The binder covered a largely hydrophobic surface of its target, the phage tail assembly chaperone protein (E, or 41 or 14) from Desulfobaculum. This surface ran from a short helical stretch across several strands to their neighboring loops.

Target sequence: MNFEWLLKARDYLRIASHSSGTLKIKVNPAILSSPEFSKLPKFDEMPKGVDDVKVSIFTQTITIRYQPDVIPSALLDELFTADEERGSAILADLQTRLGVSFA

Starting binder sequence: DFYELIKALFEFALQVAEAKLKRGKIKEERFKELESQIKELIKYVDEAEKKGDSEEDREEIMQLAKLFDREYQEEELNQ

In silico complex, binder last:
């Protein structure tokens, strides 16, 4: 459940660039001071619709390649500005679209 | 702080590598190489932090990160 990771960490992530199918995120060092940092879910599976995830330690960025026909770019944009309730609804919508169970 | 951020990014890179292994994007042998390299780099960053913060150590860590990004990032991020 990798979009949950994005939602949980979003206050410490900034969209560096977002074109349809490619989302690049800059990691804010303040994430280390967050009480939620140790509670972040593991990124242990790439969701359907995501073609690749890359981590650059040198630039401190995460790049997500995805299929825009399956994952609307606007939902990803909104995920970064949503409050907790709306973010959960976005996750549910994405999982319905991708055929992924919440279990 | 700088040292903890770099260590956290390496740890996340290891999580991503494991996810790629599960999807079949990388082979187990390659994963074991990445795992070993990442753990060694985390140890180096931790030791540098314990010796005291210095600009020379920060610059060397960033150079190592650049080399790791090139080696670790399969074809997509290679120069």
């Amino acid at each position: 459940m990798n979009f949950e990771w994005l939602l949980k960490a979003r206050d410490y992530l900034r969209i560096a660039s977002h074109s349809s199918g490619t989302l690049k995120i800059k990691v804010n060092p303040a994430i280390l001071s967050s009480p939620e940092f140790s509670k972040l879910p593991k990124f242990d599976e790439m969701p359907k619709g995501v073609d690749d995830v890359k981590v650059s330690i040198f630039t401190q960025t995460i790049t997500i390649r995805y299929q825009p026909d399956v994952i609307p770019s606007a939902l990803l944009d909104e995920l970064f500005t949503a409050d907790e309730e709306r973010g959960s609804a976005i996750l549910a919508d994405l999982q319905t679209r991708l055929g992924v169970s919440f279990a | 702080d700088f040292y903890e951020l770099i260590k956290a990014l390496f740890e996340f890179a290891l999580q991503v590598a494991e996810a790629k292994l599960k999807r079949g994007k990388i082979k187990e042998e390659r994963f074991k190489e990445l795992e070993s390299q990442i753990k060694e780099l985390i140890k180096y960053v931790d030791e540098a932090e314990k010796k005291g913060d210095s600009e020379e150590d920060r610059e060397e860590i960033m150079q190592l990160a650049k080399l790791f990004d090139r080696e670790y990032q399969e074809e997509e991020l290679n120069q």

In the starting design, a 79-residue minibinder, helix 1 stretched from target P29 and L32, past V55, to F43 and M46. Helix 3 lay beside target K54 and the segment from S56 to F58.

All structures and outcomes here were predicted by computer, and none was measured. Each variant was built on and compared with the reference, meaning the best design up to that point.

## D1S and A19I

With D1S and A19I, predicted affinity was higher than for the starting design. Binder A19 had touched target F43 and E45, and the larger isoleucine also reached D44, while position 1 stayed at the fringe of the interface. Fuller coverage of that target loop may explain the gain, although the changes were not tested separately. Both were carried forward in the new reference.

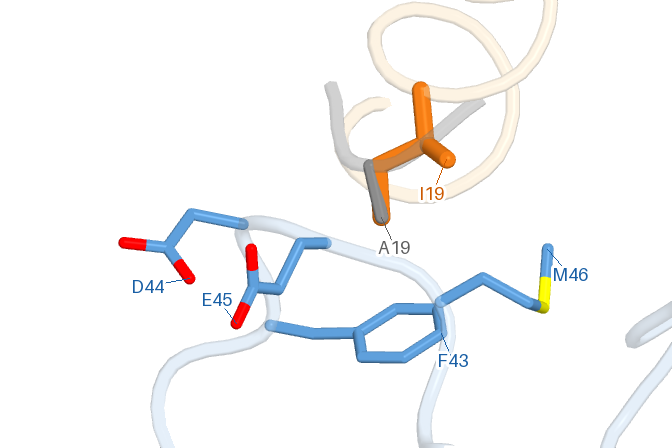
A19I beside target F43, D44, E45 and M46, with the old side chain gray, the new one orange and target residues blue. These views use one predicted model apiece and draw its polar contacts as dashes; a bond that most other predictions lack is treated as absent in the text.

## V16W and M62W

The variant with V16W and M62W scored about level with the reference and was not kept. Binder W16 added target M46 and P47 to the valine's contacts with F43 and V53, and binder W62 added target Q60 to F58. Both sites appeared to have room for a large ring, but the extra contact brought no net benefit.

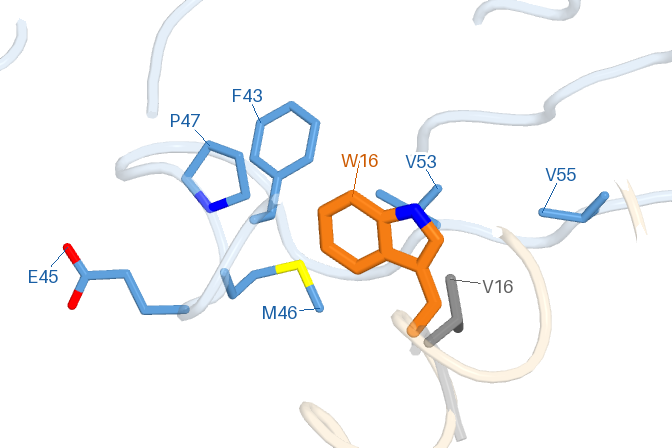
V16W among target F43, M46, P47 and V53.

## F10Y and F12R

Combining F10Y with F12R was computed to be unfavorable. Binder F12 had rested against target F43, V53, V55 and I62, of which arginine retained only F43. Binder Y10 still met target I57, so the likelier cause was the charged side chain at position 12, a poor match for a nonpolar patch.

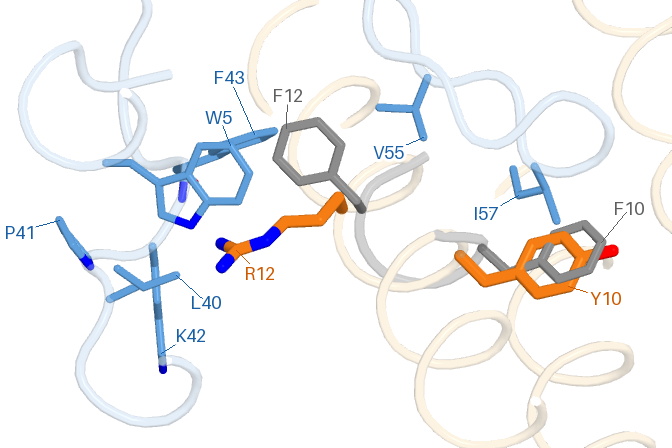
F12R and F10Y with target F43, V55 and I57.

## A8L and D69S

A8L with D69S scored far below the reference. Binder D69 had hydrogen-bonded to target S56 and the backbone of I57 and F58, whereas the shorter serine only grazed them. A carboxylate is well suited to accepting bonds from a loop's backbone amides, so this loss probably dominated. Binder L8 kept the alanine's contact with target L40.

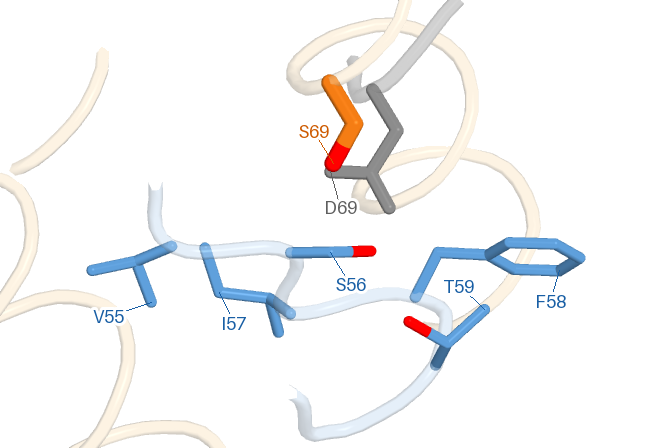
D69S next to target S56, I57 and F58.

## I6L and F68L

Predicted affinity was lower with I6L and F68L. Both original binder residues had leaned on target I57, but L6 only brushed it and L68 made no lasting contact with the target. Since leucine is also hydrophobic, shape and reach seemed to matter around this residue.

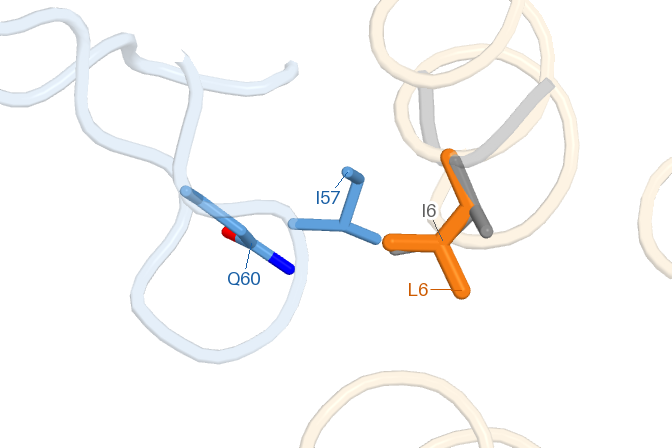
I6L near target I57 and Q60.

## F12S and Q73E

F12S and Q73E together scored below the reference. Serine at binder position 12 left only faint contact with target F43 and V55, while position 73 traded a hydrogen bond to the backbone of target V55 for a salt bridge with K54. The new charge pair apparently could not make up for the uncovered hydrophobic patch.

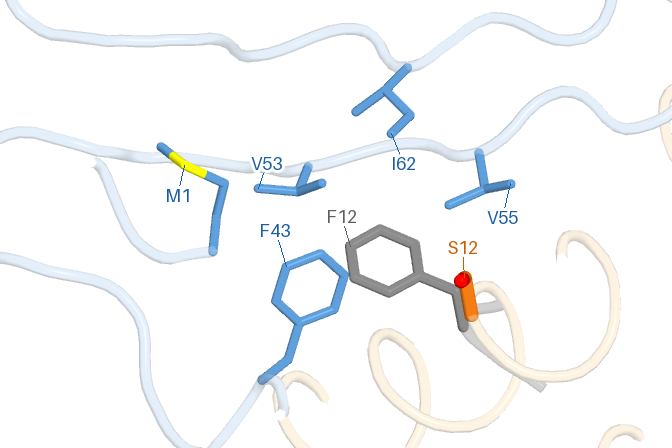
F12S facing target F43, V53, V55 and I62.

## A8V and F68I

The pairing of A8V and F68I was computed to be unfavorable. Binder V8 touched target L40 as alanine had, but binder I68 hardly reached target I57. This again suggested that an aliphatic side chain could not span the distance covered by the phenyl ring, though a cost from valine was not excluded.

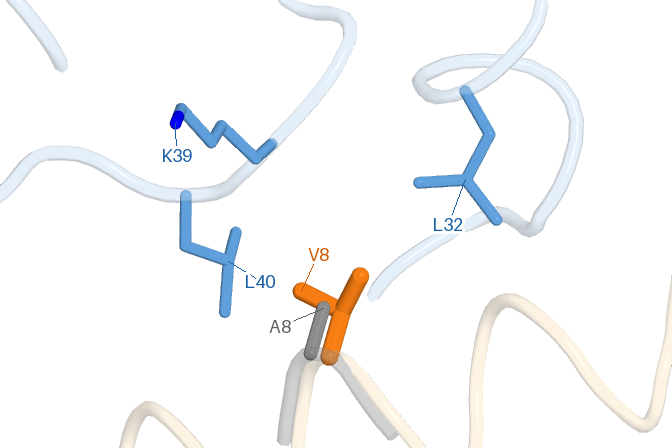
A8V near target L32, K39 and L40.

## L5A and K66R

With L5A and K66R, predicted affinity was much lower. Binder L5 had lain against target P29, L32 and Q60, and alanine held none of them. Further along helix 1, binder A8, L9 and F12 lost contacts too. Binder R66 stayed on target F58, which pointed to the shortened side chain at position 5 as the main cause.

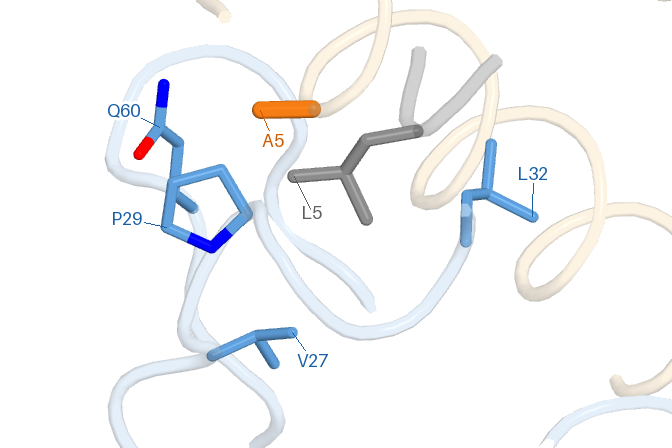
L5A opposite target V27, P29, L32 and Q60.

## I19L and D69P

The variant carrying I19L and D69P was computed to be strongly unfavorable. Proline at binder position 69 lost the hydrogen bonds to target S56, I57 and F58, and may also have distorted helix 3. Binder L19 kept target F43 and D44 but let go of E45, probably the smaller loss.

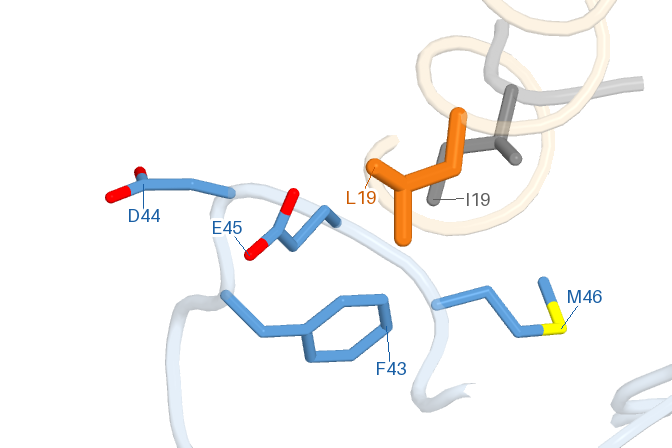
I19L along target F43, D44, E45 and M46.

## S1H and K66L

S1H and K66L left predicted affinity essentially unchanged, and the reference stayed as it was. Binder H1 settled against target P29 and S33, which serine had only skimmed. Binder L66 met target F58 as lysine had, suggesting that this contact relied on the hydrocarbon part of the side chain more than on its charge.

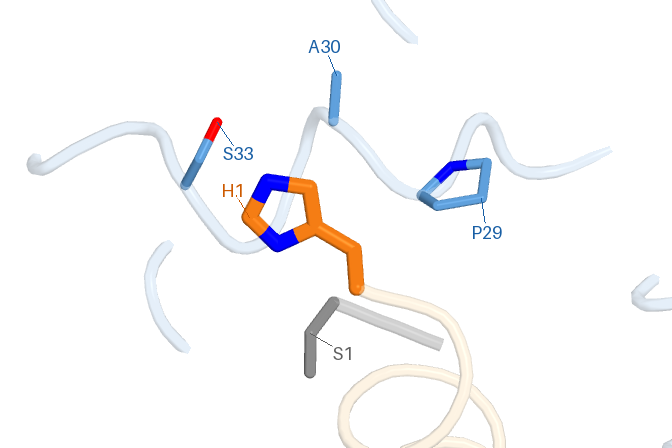
S1H beside target P29, A30 and S33.

## L5F and Q73D

L5F with Q73D scored above the reference. Binder F5 kept the leucine's contacts with target P29, L32 and Q60 and extended to V27 and N28. Binder position 73 gave up its hydrogen bond to the backbone of target V55 and found no steady partner, so the broader aromatic surface at position 5 was the more plausible source of the gain. This variant became the reference, with both changes carried forward.

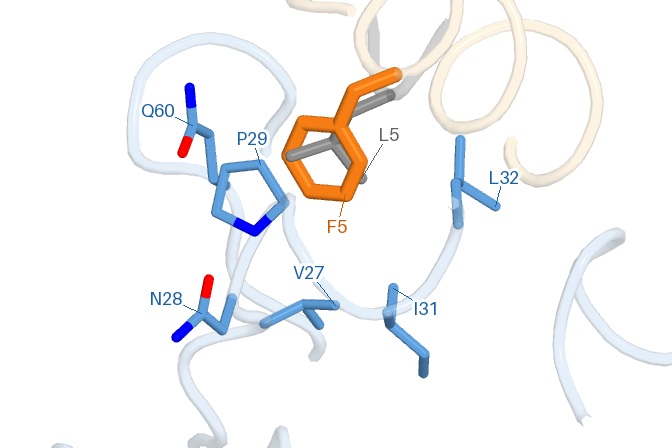
L5F among target V27, N28, P29, L32 and Q60.

## F10L and K32E

F10L and K32E were computed to be roughly neutral and were not adopted. Leucine at binder position 10 preserved the contact with target I57, so a ring seemed dispensable there. Binder position 32, on helix 2, had no stable contact with the target in either form.

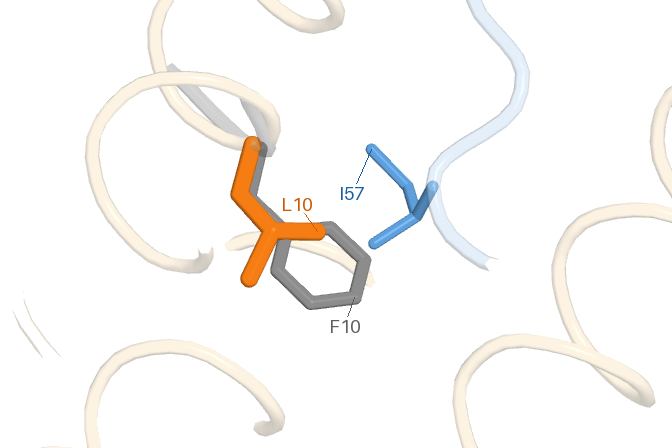
F10L next to target I57.

## K66I and D69V

Predicted affinity was far lower with K66I and D69V. The binder could not be placed reliably on the target, so no new contacts could be read. Valine cannot form the side-chain hydrogen bonds that binder D69 had made to target S56, I57 and F58. That fitted the other changes at position 69, although isoleucine at 66, where lysine had touched target F58, may have contributed.

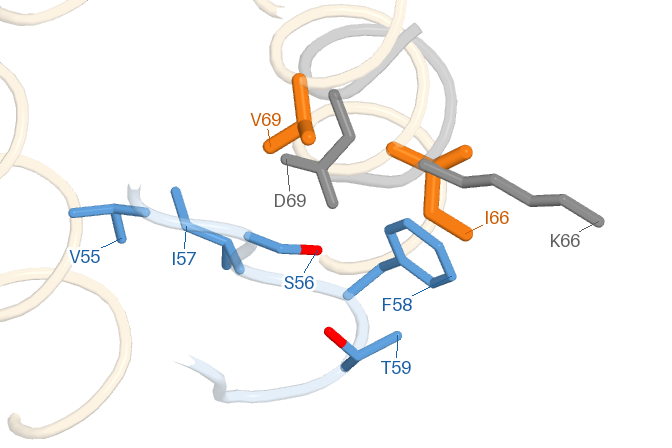
D69V and K66I with target S56, I57 and F58.

## I19L and F68L

Together, I19L and F68L scored below the reference. Binder I19 had by now spanned the target loop from F43 to M46, and leucine fell short of M46. Binder L68 kept only a slight touch on target I57, and binder D69 lost its bond to that residue's backbone. Either change could have been responsible.

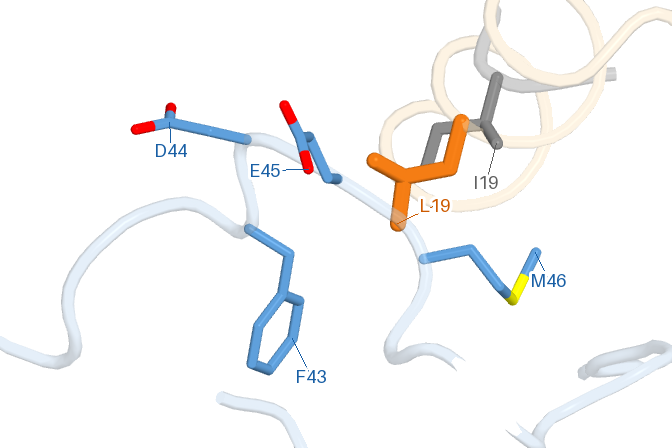
I19L beside the target loop from F43 to M46.

## F5L and F10Y

The combination of F5L and F10Y was computed to be unfavorable. Returning binder position 5 to leucine removed the contacts with target V27 and N28, while binder Y10 remained on target I57. This supported the case for phenylalanine at position 5, though the tyrosine's added hydroxyl may have had its own cost.

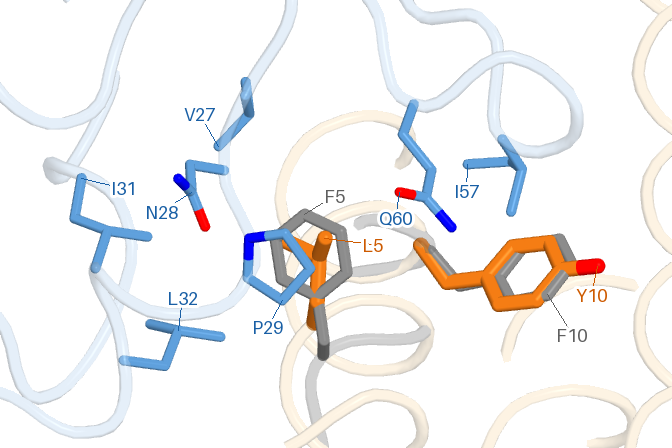
F5L and F10Y with target V27, N28, P29, L32 and I57.

## M62F and F68L

M62F and F68L gave lower predicted affinity. Binder F62 lay against target F58 as methionine had. Binder L68 lost contact with target I57, and binder D69 no longer bonded to the backbone of target I57 and F58. Every variant that replaced binder F68 fared worse, perhaps because its ring helped seat helix 3 against this loop.

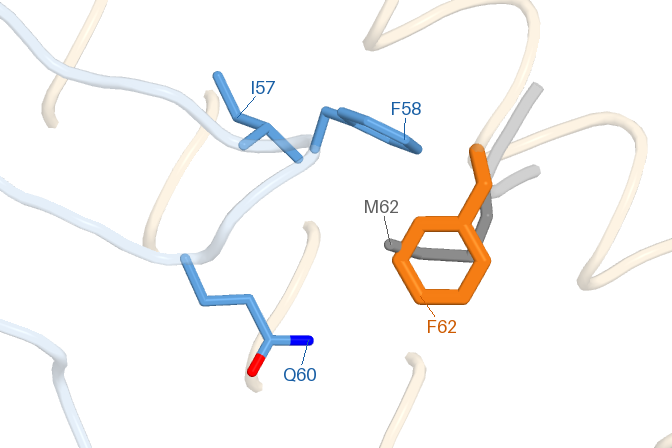
M62F near target I57, F58 and Q60.

## L9F and F12I

The variant with L9F and F12I scored below the reference. Binder F9 added target V27, L40, V55 and T61 to the leucine's contacts with I57 and Q60. Binder I12 kept target F43 and V55 and gained L40, but lost M1 and I62, and binder A13 came away from target V55. The contacts alone did not explain the drop, though it matched the other variants lacking the ring at position 12.

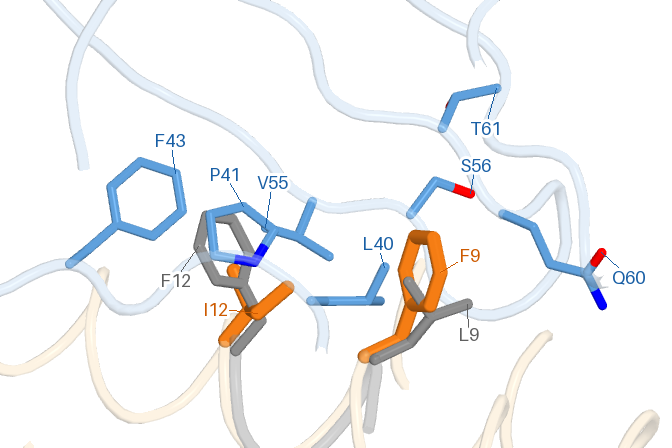
L9F and F12I among target L40, F43, V55, Q60 and T61.

## The final design

The best design overall carried D1S, L5F, A19I and Q73D. Its predicted affinity was much higher than that of the starting design, and its interface was modelled with confidence.

Final binder sequence: SFYEFIKALFEFALQVAEIKLKRGKIKEERFKELESQIKELIKYVDEAEKKGDSEEDREEIMQLAKLFDREYDEEELNQ

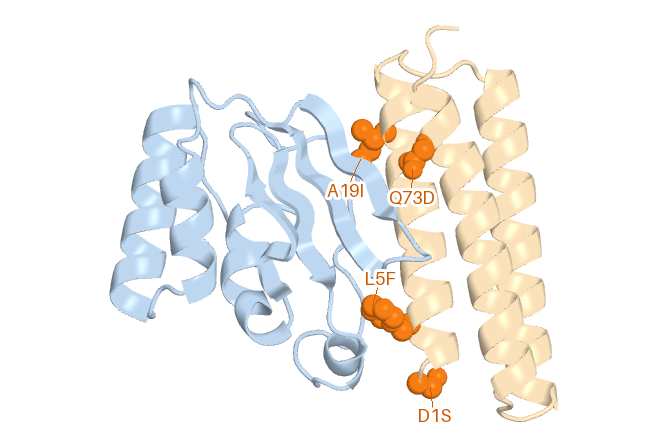
The whole final complex, with the target pale blue, the binder pale orange and the side chains that differ from the start as orange spheres.

## What the target wants from a binder

The predictions favored a hydrophobic face on helix 1 and a polar anchor on helix 3, although the paired changes left each position's role an inference. On helix 1, they favored phenylalanine at position 5 against target V27 to P29 and L32, phenylalanine at 12 over target F43, V55 and I62, and isoleucine at 19 along the target loop from F43 to M46. On helix 3, they favored aspartate at 69 to bond with target S56 and the adjoining backbone, and phenylalanine at 68 to flank target I57 together with binder I6.

Binder positions 10, 16, 62 and 66 each tolerated another hydrophobic residue without a net gain, whereas both variants that enlarged binder A8 scored lower. The predictions argued against replacing the rings at binder positions 12 and 68, and most strongly against cutting position 5 back to alanine or giving up the aspartate at 69.